Designing a minibinder against a nuclease associated modular domain-containing protein

How does a helical protein grip a surface where the few greasy side chains lie among charged ones? That is the problem posed by this patch of strands and loops on our target, a nuclease associated modular domain-containing protein. A binder must cover nonpolar surface while compensating any polar groups it takes away from water.

Here is the target: MRVKIVKSPDRKKKFRAILEDGRTVDFGASGYSDYTKHKNPSRMRSYVLRHGGRVPKRTIAERDPERIHKMMLDVTSSDKEDWKKSGIDGAGFWSRWYLWGHPTFEGAKKIISKKFGLSFV

And here is our 67-residue starting binder: NEEEKDEKTKEYLVEIAKVLKKRAKNKKHKKQFEEIIKNAKSMTLEEVFAKRDEVMNGEQEEAKASQ

Structure prediction before any mutation:
């Protein structure tokens, strides 16, 4: 499935994901930071926890930034949102992976493509 | 540049509109998608989004009313 991410026409949101089947998802509250801006793995982990991520105790205790980043890639389940392919029509999915999955947008796209088989256009 | 990005996005939305037109259940919705396909070039991206969202919402509301 192809997807394009553009600036959201809703001023309250950062981005719009446009799925090739016609669905759209506005996501990322305007005025708030995200992992692509601050690039801080500890803050990213805090976001994931706050949004109900099922983070293993070992990962919560980790202090090395590079290890935090790598370990958090495996946190794909949440008690509050759907972060799996079934959630691609939800804002929580796109925020989790596009804004909080990697310190760069290109890296986030690669993670999403690899995990969920989406093709960015 | 931003105009070039907007044009590529409009091209993508026209491609999607062609699929949605083919799948639409009634002639009203097919015509609405056709208007987007024909007019996108003369519209801003914001206008295309607004028109598209209007058509999609109307189609959804009519489907609910038919149940």
């Amino acid at each position: 499935m192809r997807v394009k991410i553009v600036k959201s026409p809703d001023r309250k949101k950062k981005f719009r994901a446009i799925l090739e089947d016609g669905r759209t998802v506005d996501f990322g509250a305007s005025g708030y930071s995200d992992y692509t801006k601050h690039k801080n793995p500890s803050r990213m982990r805090s976001y994931v926890l706050r949004h109900g991520g099922r983070v293993p105790k070992r990962t919560i205790a980790e202090r090395d930034p590079e290890r935090i980043h790598k370990m958090m890639l495996d946190v794909t389940s949440s008690d509050k949102e759907d972060w799996k392919k079934s959630g691609i029509d939800g804002a929580g999915f796109w925020s989790r992976w596009y804004l909080w999955g990697h310190p760069t947008f290109e890296g986030a796209k690669k993670i999403i493509s690899k995990k969920f088989g989406l093709s960015f256009v | 540049n931003e105009e070039e990005k907007d044009e590529k996005t409009k091209e993508y939305l026209v491609e999607i509109a062609k699929v949605l037109k083919k799948r639409a259940k009634n002639k009203k919705h097919k015509k609405q998608f056709e208007e987007i396909i024909k007019n996108a070039k003369s519209m801003t991206l914001e206008e295309v989004f607004a028109k598209r969202d209007e058509v999609m919402n109307g189609e959804q509301e009519e489907a609910k009313a038919s149940q």

The binder presents its first and third helices. From the first, Tyr12 lies against the target's Lys4, Ile18 and Val121, while Ile16 meets the target's Glu20. From the third, Phe49 covers the target's Val6, Pro9, Arg16 and Ile18.

However plausible they look, all these structures and binding effects are computed, and none is measured. We compare each design with the reference, the best binder so far, beginning with the starting sequence. Mutations always belong to the binder.

1. We begin with I16A and F49M, which are predicted to destabilize the complex greatly. In the reference, Ile16 rests on the target's Glu20, and Phe49 covers the patch around its Ile18. Alanine is much shorter and methionine has no flat ring, so both helices may lose packing, but the mutant cannot be placed reliably enough to tell.

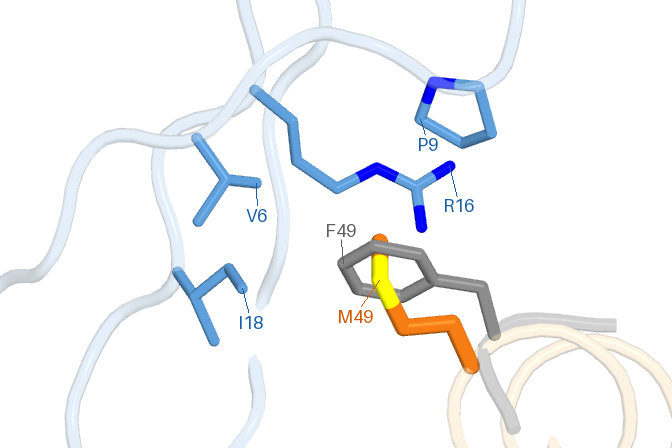
F49M beside the target's Val6, Pro9, Arg16 and Ile18, with the old side chain gray, the new one orange and target residues blue. The close-ups each come from a single predicted structure, whose polar contacts are dashed; only those that persist from model to model count as bonds in the text.

2. Next come Y12W, I16K and D53Y, and the prediction is strong destabilization. The binder's Tyr12 hydrogen-bonds to the target backbone at Arg2, Ile18 and Glu20, and its Asp53 forms a salt bridge with the target's Arg16. Tryptophan lacks the hydroxyl of one and tyrosine the charge of the other. No dependable binding mode emerges, and we cannot divide the blame.

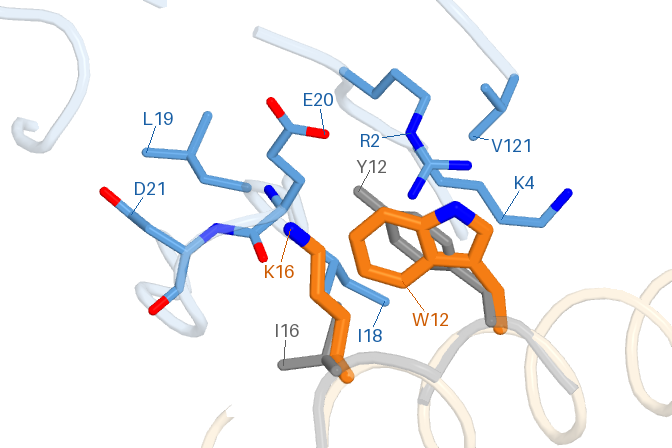
Y12W and I16K laid onto the reference pose, near the target's Arg2, Lys4, Ile18 and Glu20.

3. K8E with R52K is predicted to leave stability about unchanged. The binder's Lys52 keeps the hydrogen bond that arginine makes to the backbone of the target's Gly22, so either donor seems to serve. Its Glu8 only grazes the target's Lys4. Contacts elsewhere are both gained and lost, and we keep the reference.

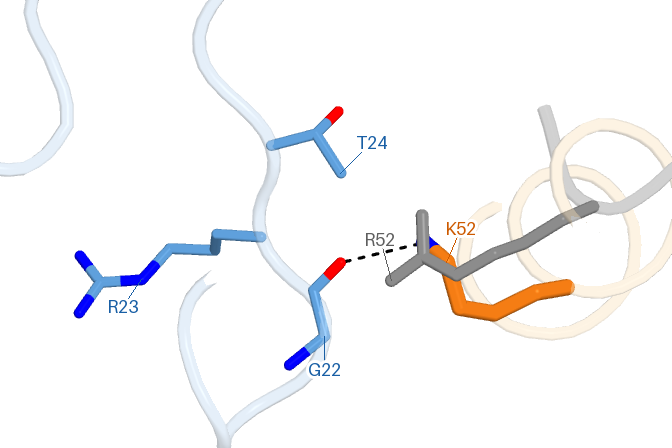
R52K beside the target's Gly22, Arg23 and Thr24.

4. Pairing Y12H with I16V is predicted to destabilize the complex severely. Histidine is shorter than tyrosine and may fail to reach the target backbone, while valine trims the side chain facing the target's Glu20. With no trustworthy structure for the mutant, this remains an inference.

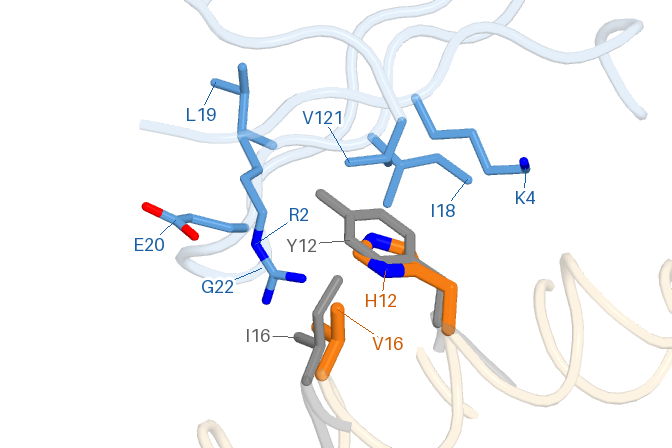
Y12H and I16V overlaid on the reference pose, with the target's Arg2, Ile18 and Glu20.

5. F49V, R52T and M56L all alter the third helix, and a large destabilization is predicted. Valine offers far less surface than phenylalanine, and threonine probably cannot reach the target's Gly22, which the binder's Arg52 bonds to and its Met56 brushes. The new contacts are uncertain.

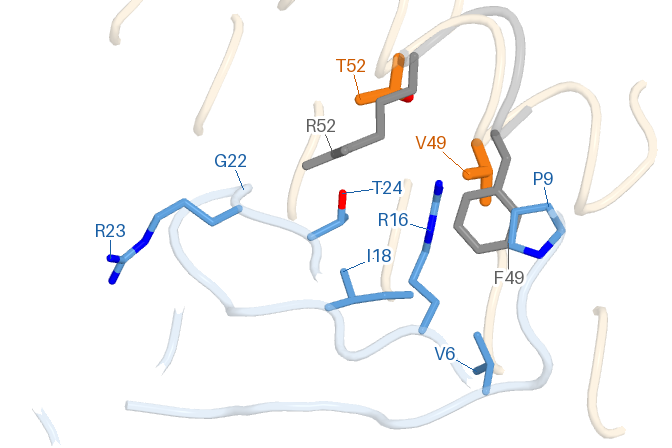
F49V and R52T on the reference pose, facing the target's Arg16, Ile18 and Gly22.

6. With E15A, I16N and D53E, the complex is predicted to be far less stable. Alanine cannot form the salt bridge between the binder's Glu15 and the target's Arg2, and asparagine puts a polar group where isoleucine supplies packing. Either could matter, as could the longer acid at 53, but we have no reliable geometry.

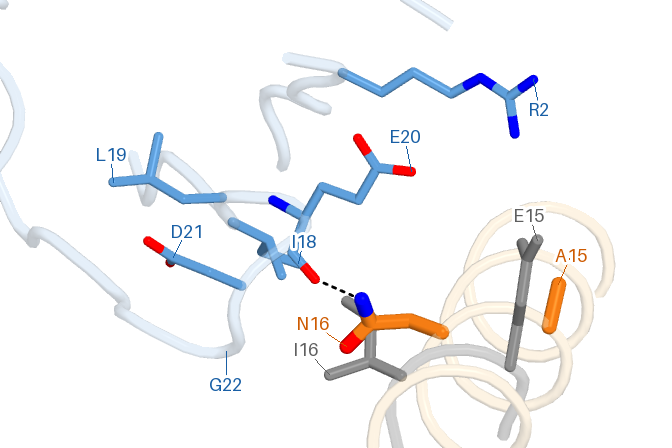
I16N and E15A near the target's Arg2, Glu20 and Asp21.

7. Now take I16L and D53E, which are predicted to destabilize the complex sharply. Both preserve the chemistry facing the target's Glu20 and Arg16, yet the binder finds no convincing position. Branching and reach may matter here, though the contacts do not explain so large an effect.

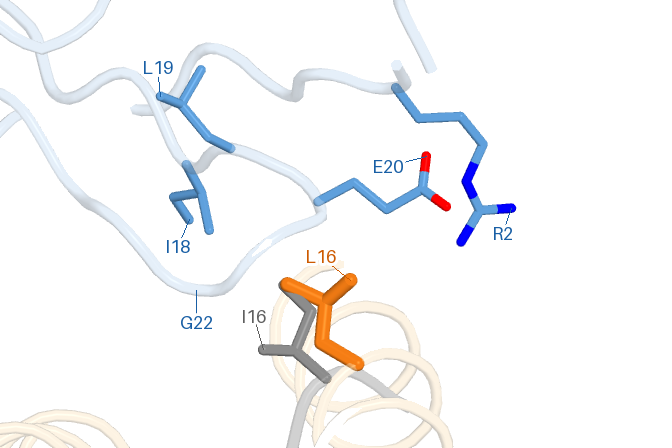
I16L beside the target's Ile18, Leu19 and Glu20.

8. L13Y, E15D and I16E together make little difference to predicted stability. The binder, however, sits differently. Its Tyr13 meets the target's Ser42 and Arg63, whereas Leu13 meets Ile18. Its Asp15 pairs with the target's Arg43 instead of Arg2, and its Glu16 makes only glancing contact. Similar outcomes can therefore hide different interfaces. The reference stays.

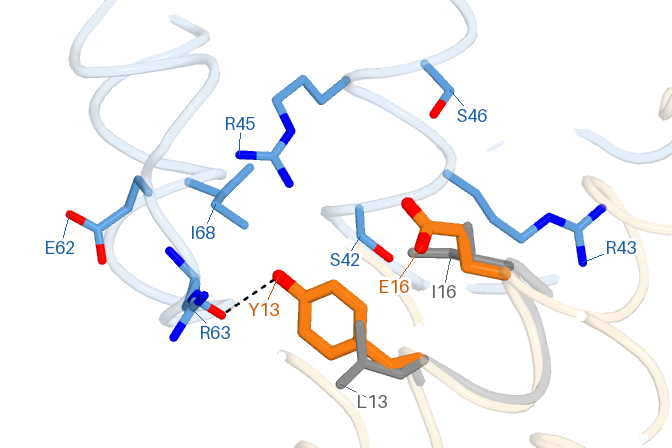
L13Y and I16E, with the old binder laid onto the new pose, near the target's Ser42, Arg43 and Arg63.

9. For E15A with I16S, we get a strong predicted destabilization. These small side chains give up the charge facing the target's Arg2 and much of the bulk against its Glu20. That plausibly loosens the first helix's hold, although the mutant's placement is unresolved.

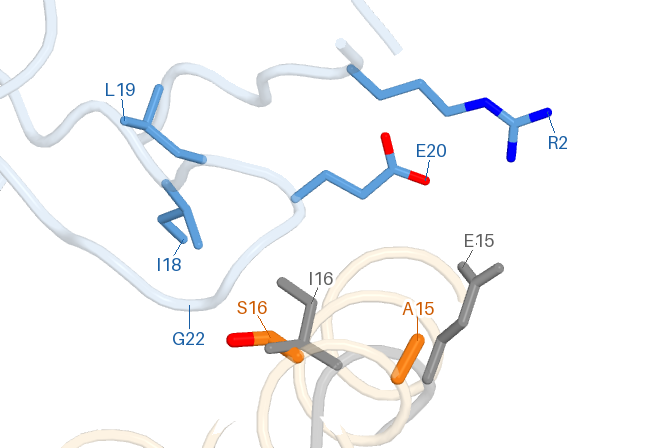
I16S and E15A near the target's Arg2, Ile18 and Glu20.

10. F49M and D53Y are predicted to destabilize the complex heavily. Both original residues engage the target's Arg16, one through its ring and the other through its charge. Replacing them together may undo the grip on that arginine, but we cannot say where the new side chains settle.

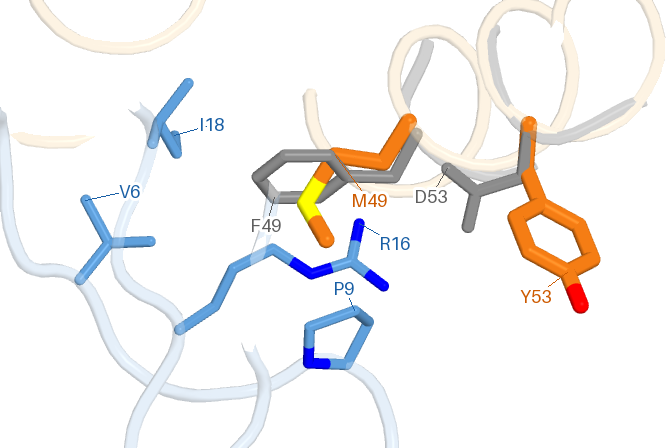
F49M and D53Y superimposed on the reference pose, with the target's Val6, Pro9, Arg16 and Ile18.

11. V19K, T44S and R52K are predicted to stabilize the complex greatly. The binder's Val19 has no lasting contact, whereas Lys19 forms a salt bridge with the target's Glu20, despite the like charge of the target's Arg2 nearby. Binder position 44 stays off the interface, and Lys52 keeps the backbone bond seen in design 3. The new charge pair is the likeliest explanation, although it is not tested alone and packing also shifts elsewhere. This becomes the reference, with all three mutations.

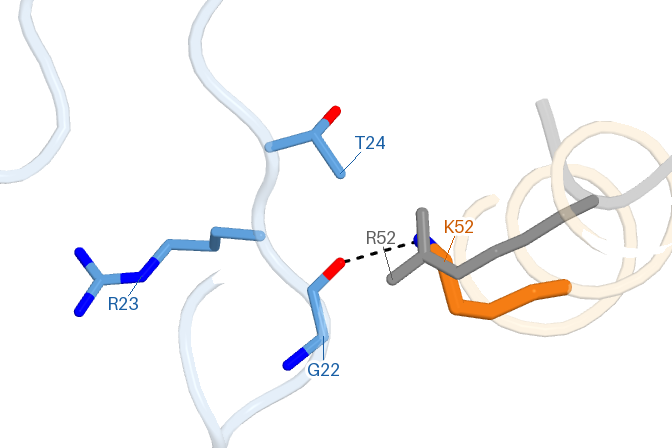
R52K next to the target's Gly22, Arg23 and Thr24.

12. Adding L13E and I16L is predicted to destabilize the complex severely. The binder's Leu13 only skims the target's Ile18, but a charge beside that nonpolar residue could be costly. Leucine also reshapes the side chain facing the target's Glu20, as in design 7. Neither mutation is isolated, and no clear binding mode results.

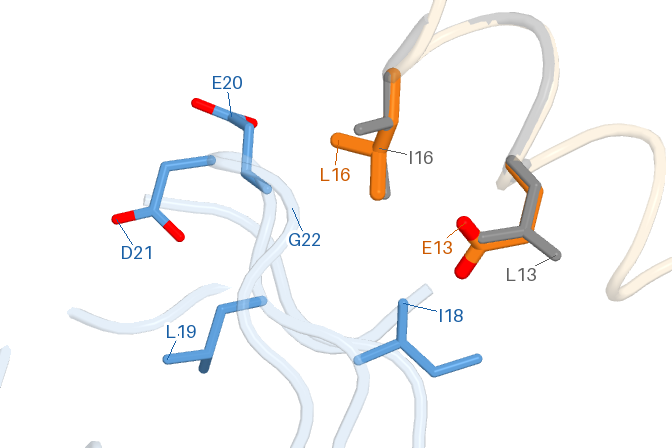
I16L and L13E placed on the reference pose, near the target's Ile18, Glu20 and Gly22.

13. The combination of L20R, E46K and F49L is predicted to destabilize the complex. The binder's Arg20 gains a hydrogen bond to the backbone of the target's Asp21, while Lys46 makes no lasting contact. Its Leu49 only brushes the target's Arg16 and Ile18, where phenylalanine lies snugly against both and against Thr24. The lost packing probably outweighs the new bond.

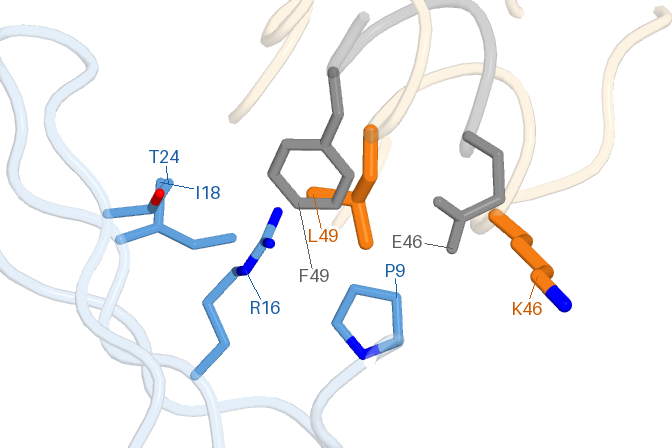
F49L and E46K facing the target's Pro9, Arg16, Ile18 and Thr24.

14. Y12R and K52A bring a large predicted destabilization. In the reference, both positions hydrogen-bond to the target backbone. An alanine side chain cannot do so, and flexible arginine is probably a poor substitute for a ring against the target's Ile18 and Val121. The mutant's own contacts remain unknown.

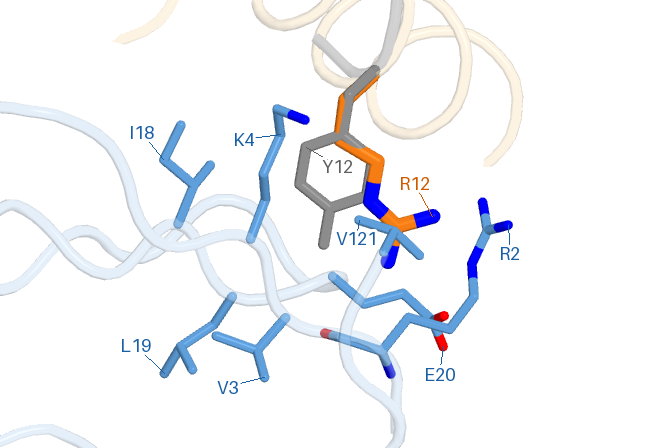
Y12R overlaid on the reference pose, among the target's Arg2, Lys4, Ile18 and Val121.

15. When we introduce Y12T and I16D, the complex is predicted to be strongly destabilized. Threonine lacks tyrosine's reach, and aspartate would put a negative charge beside the target's Glu20. Poor packing and repulsion are reasonable guesses, without a dependable structure to check them.

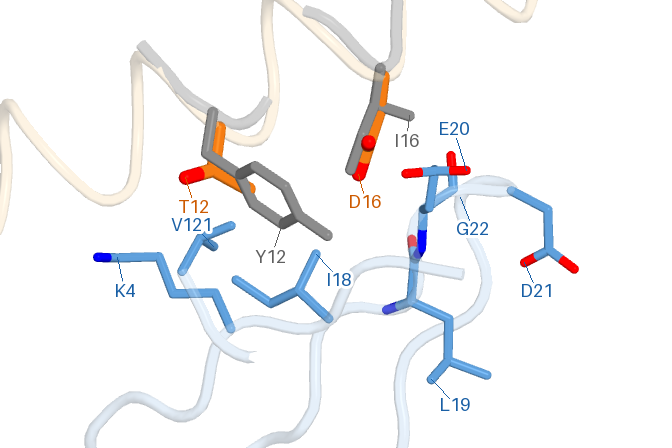
Y12T and I16D on the reference pose, near the target's Lys4, Ile18 and Glu20.

16. K8R plus L13F is predicted to destabilize the complex greatly. The original residues make only light contact, with the target's Lys4 and Ile18 respectively, so lost contacts hardly explain why the binder has no settled position. Crowding by the larger side chains is one possibility.

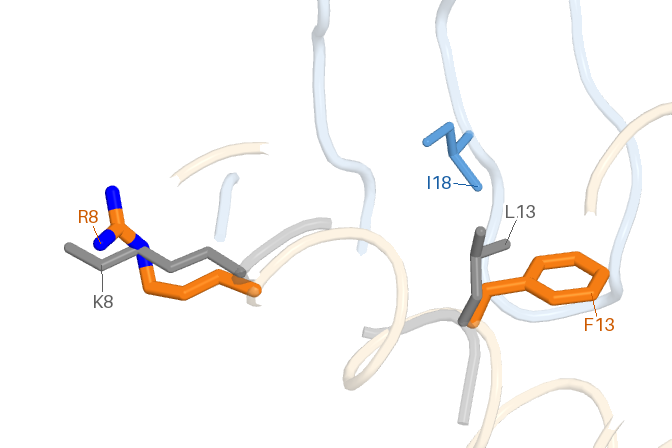
L13F and K8R with the target's Ile18.

17. For K8W, Y12W and K52Q, the prediction is a less stable complex. The binder's Trp8 remains peripheral, and Gln52 preserves the bond to the target's Gly22. Its Trp12 still lies against the target's Lys4, Ile18 and Val121, but tyrosine's backbone hydrogen bonds are gone. This suggests that aromatic bulk does only part of the job.

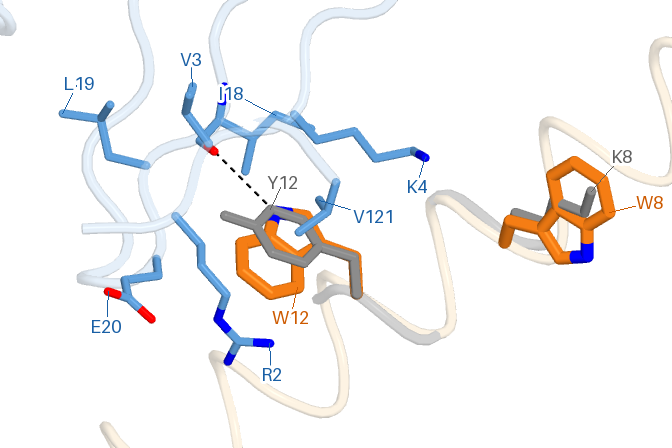
Y12W and K8W near the target's Arg2, Lys4, Ile18 and Val121.

18. Y12L and I16D are predicted to destabilize the complex sharply. Leucine is nonpolar but has neither ring nor hydroxyl, and aspartate would again face the target's acidic Glu20. As in design 15, the binder cannot be placed with confidence, and the effects cannot be separated.

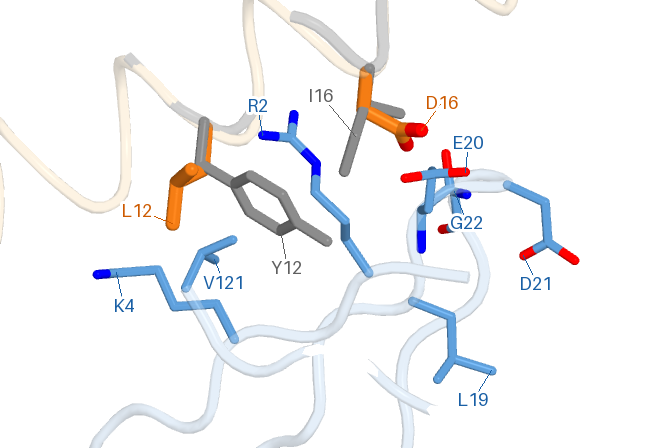
Y12L and I16D laid onto the reference pose, beside the target's Arg2, Lys4 and Glu20.

19. I16V with S66A is predicted to stabilize the complex. The binder's Val16 still rests on the target's Glu20, and position 66 stays out of contact. The salt bridge from the binder's Glu15 to the target's Arg2 disappears, but so does the close approach of the binder's Lys19 to that arginine. Reduced repulsion may help, though the contacts give no clear explanation. Valine's acceptability here points to Y12H as the likelier problem in design 4. We carry both mutations forward.

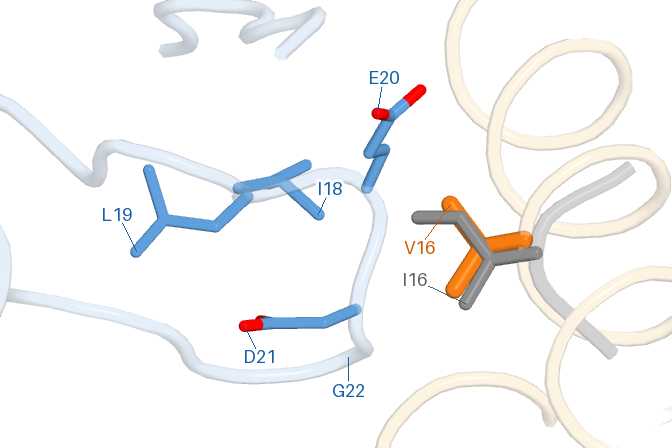
I16V beside the target's Ile18, Glu20 and Gly22.

Design 19 is the best overall. It carries I16V, V19K, T44S, R52K and S66A, has a confidently modelled interface, and is predicted to form a far more stable complex than the starting binder.

Its sequence is: NEEEKDEKTKEYLVEVAKKLKKRAKNKKHKKQFEEIIKNAKSMSLEEVFAKKDEVMNGEQEEAKAAQ

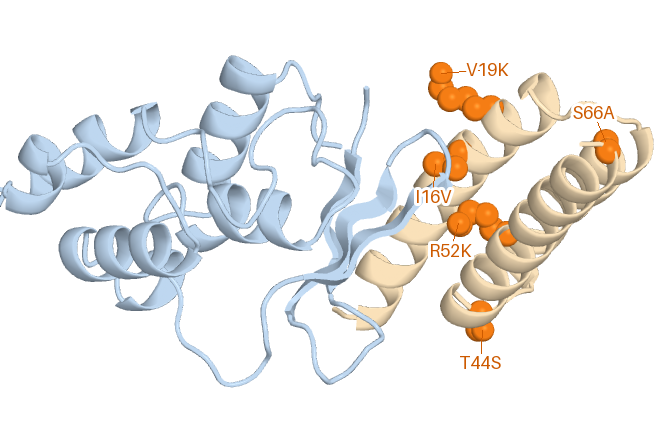
The whole final complex, with the target pale blue, the binder pale orange and side chains that differ from the start as orange spheres.

So what does this target want? On the binder's first helix, the predictions favor tyrosine at 12, which combines packing around the target's Ile18 with hydrogen bonds to its backbone. They favor a nonpolar, beta-branched residue at 16 and lysine at 19, both engaging the target's Glu20, while Thr9 adds contact with the target's Val6.

On the third helix, they favor phenylalanine at 49 against the target's Arg16 and Ile18, and a long hydrogen-bond donor at 52 for the target's Gly22, with the binder's Met56 packed alongside. The starting salt bridges from binder positions 15 and 53 appear dispensable. Because mutations always come in groups, these preferences are inferences, but the predictions argue against replacing the rings at 12 and 49 and, in this binding mode, against putting a tiny, polar or charged residue, or even leucine, at 16.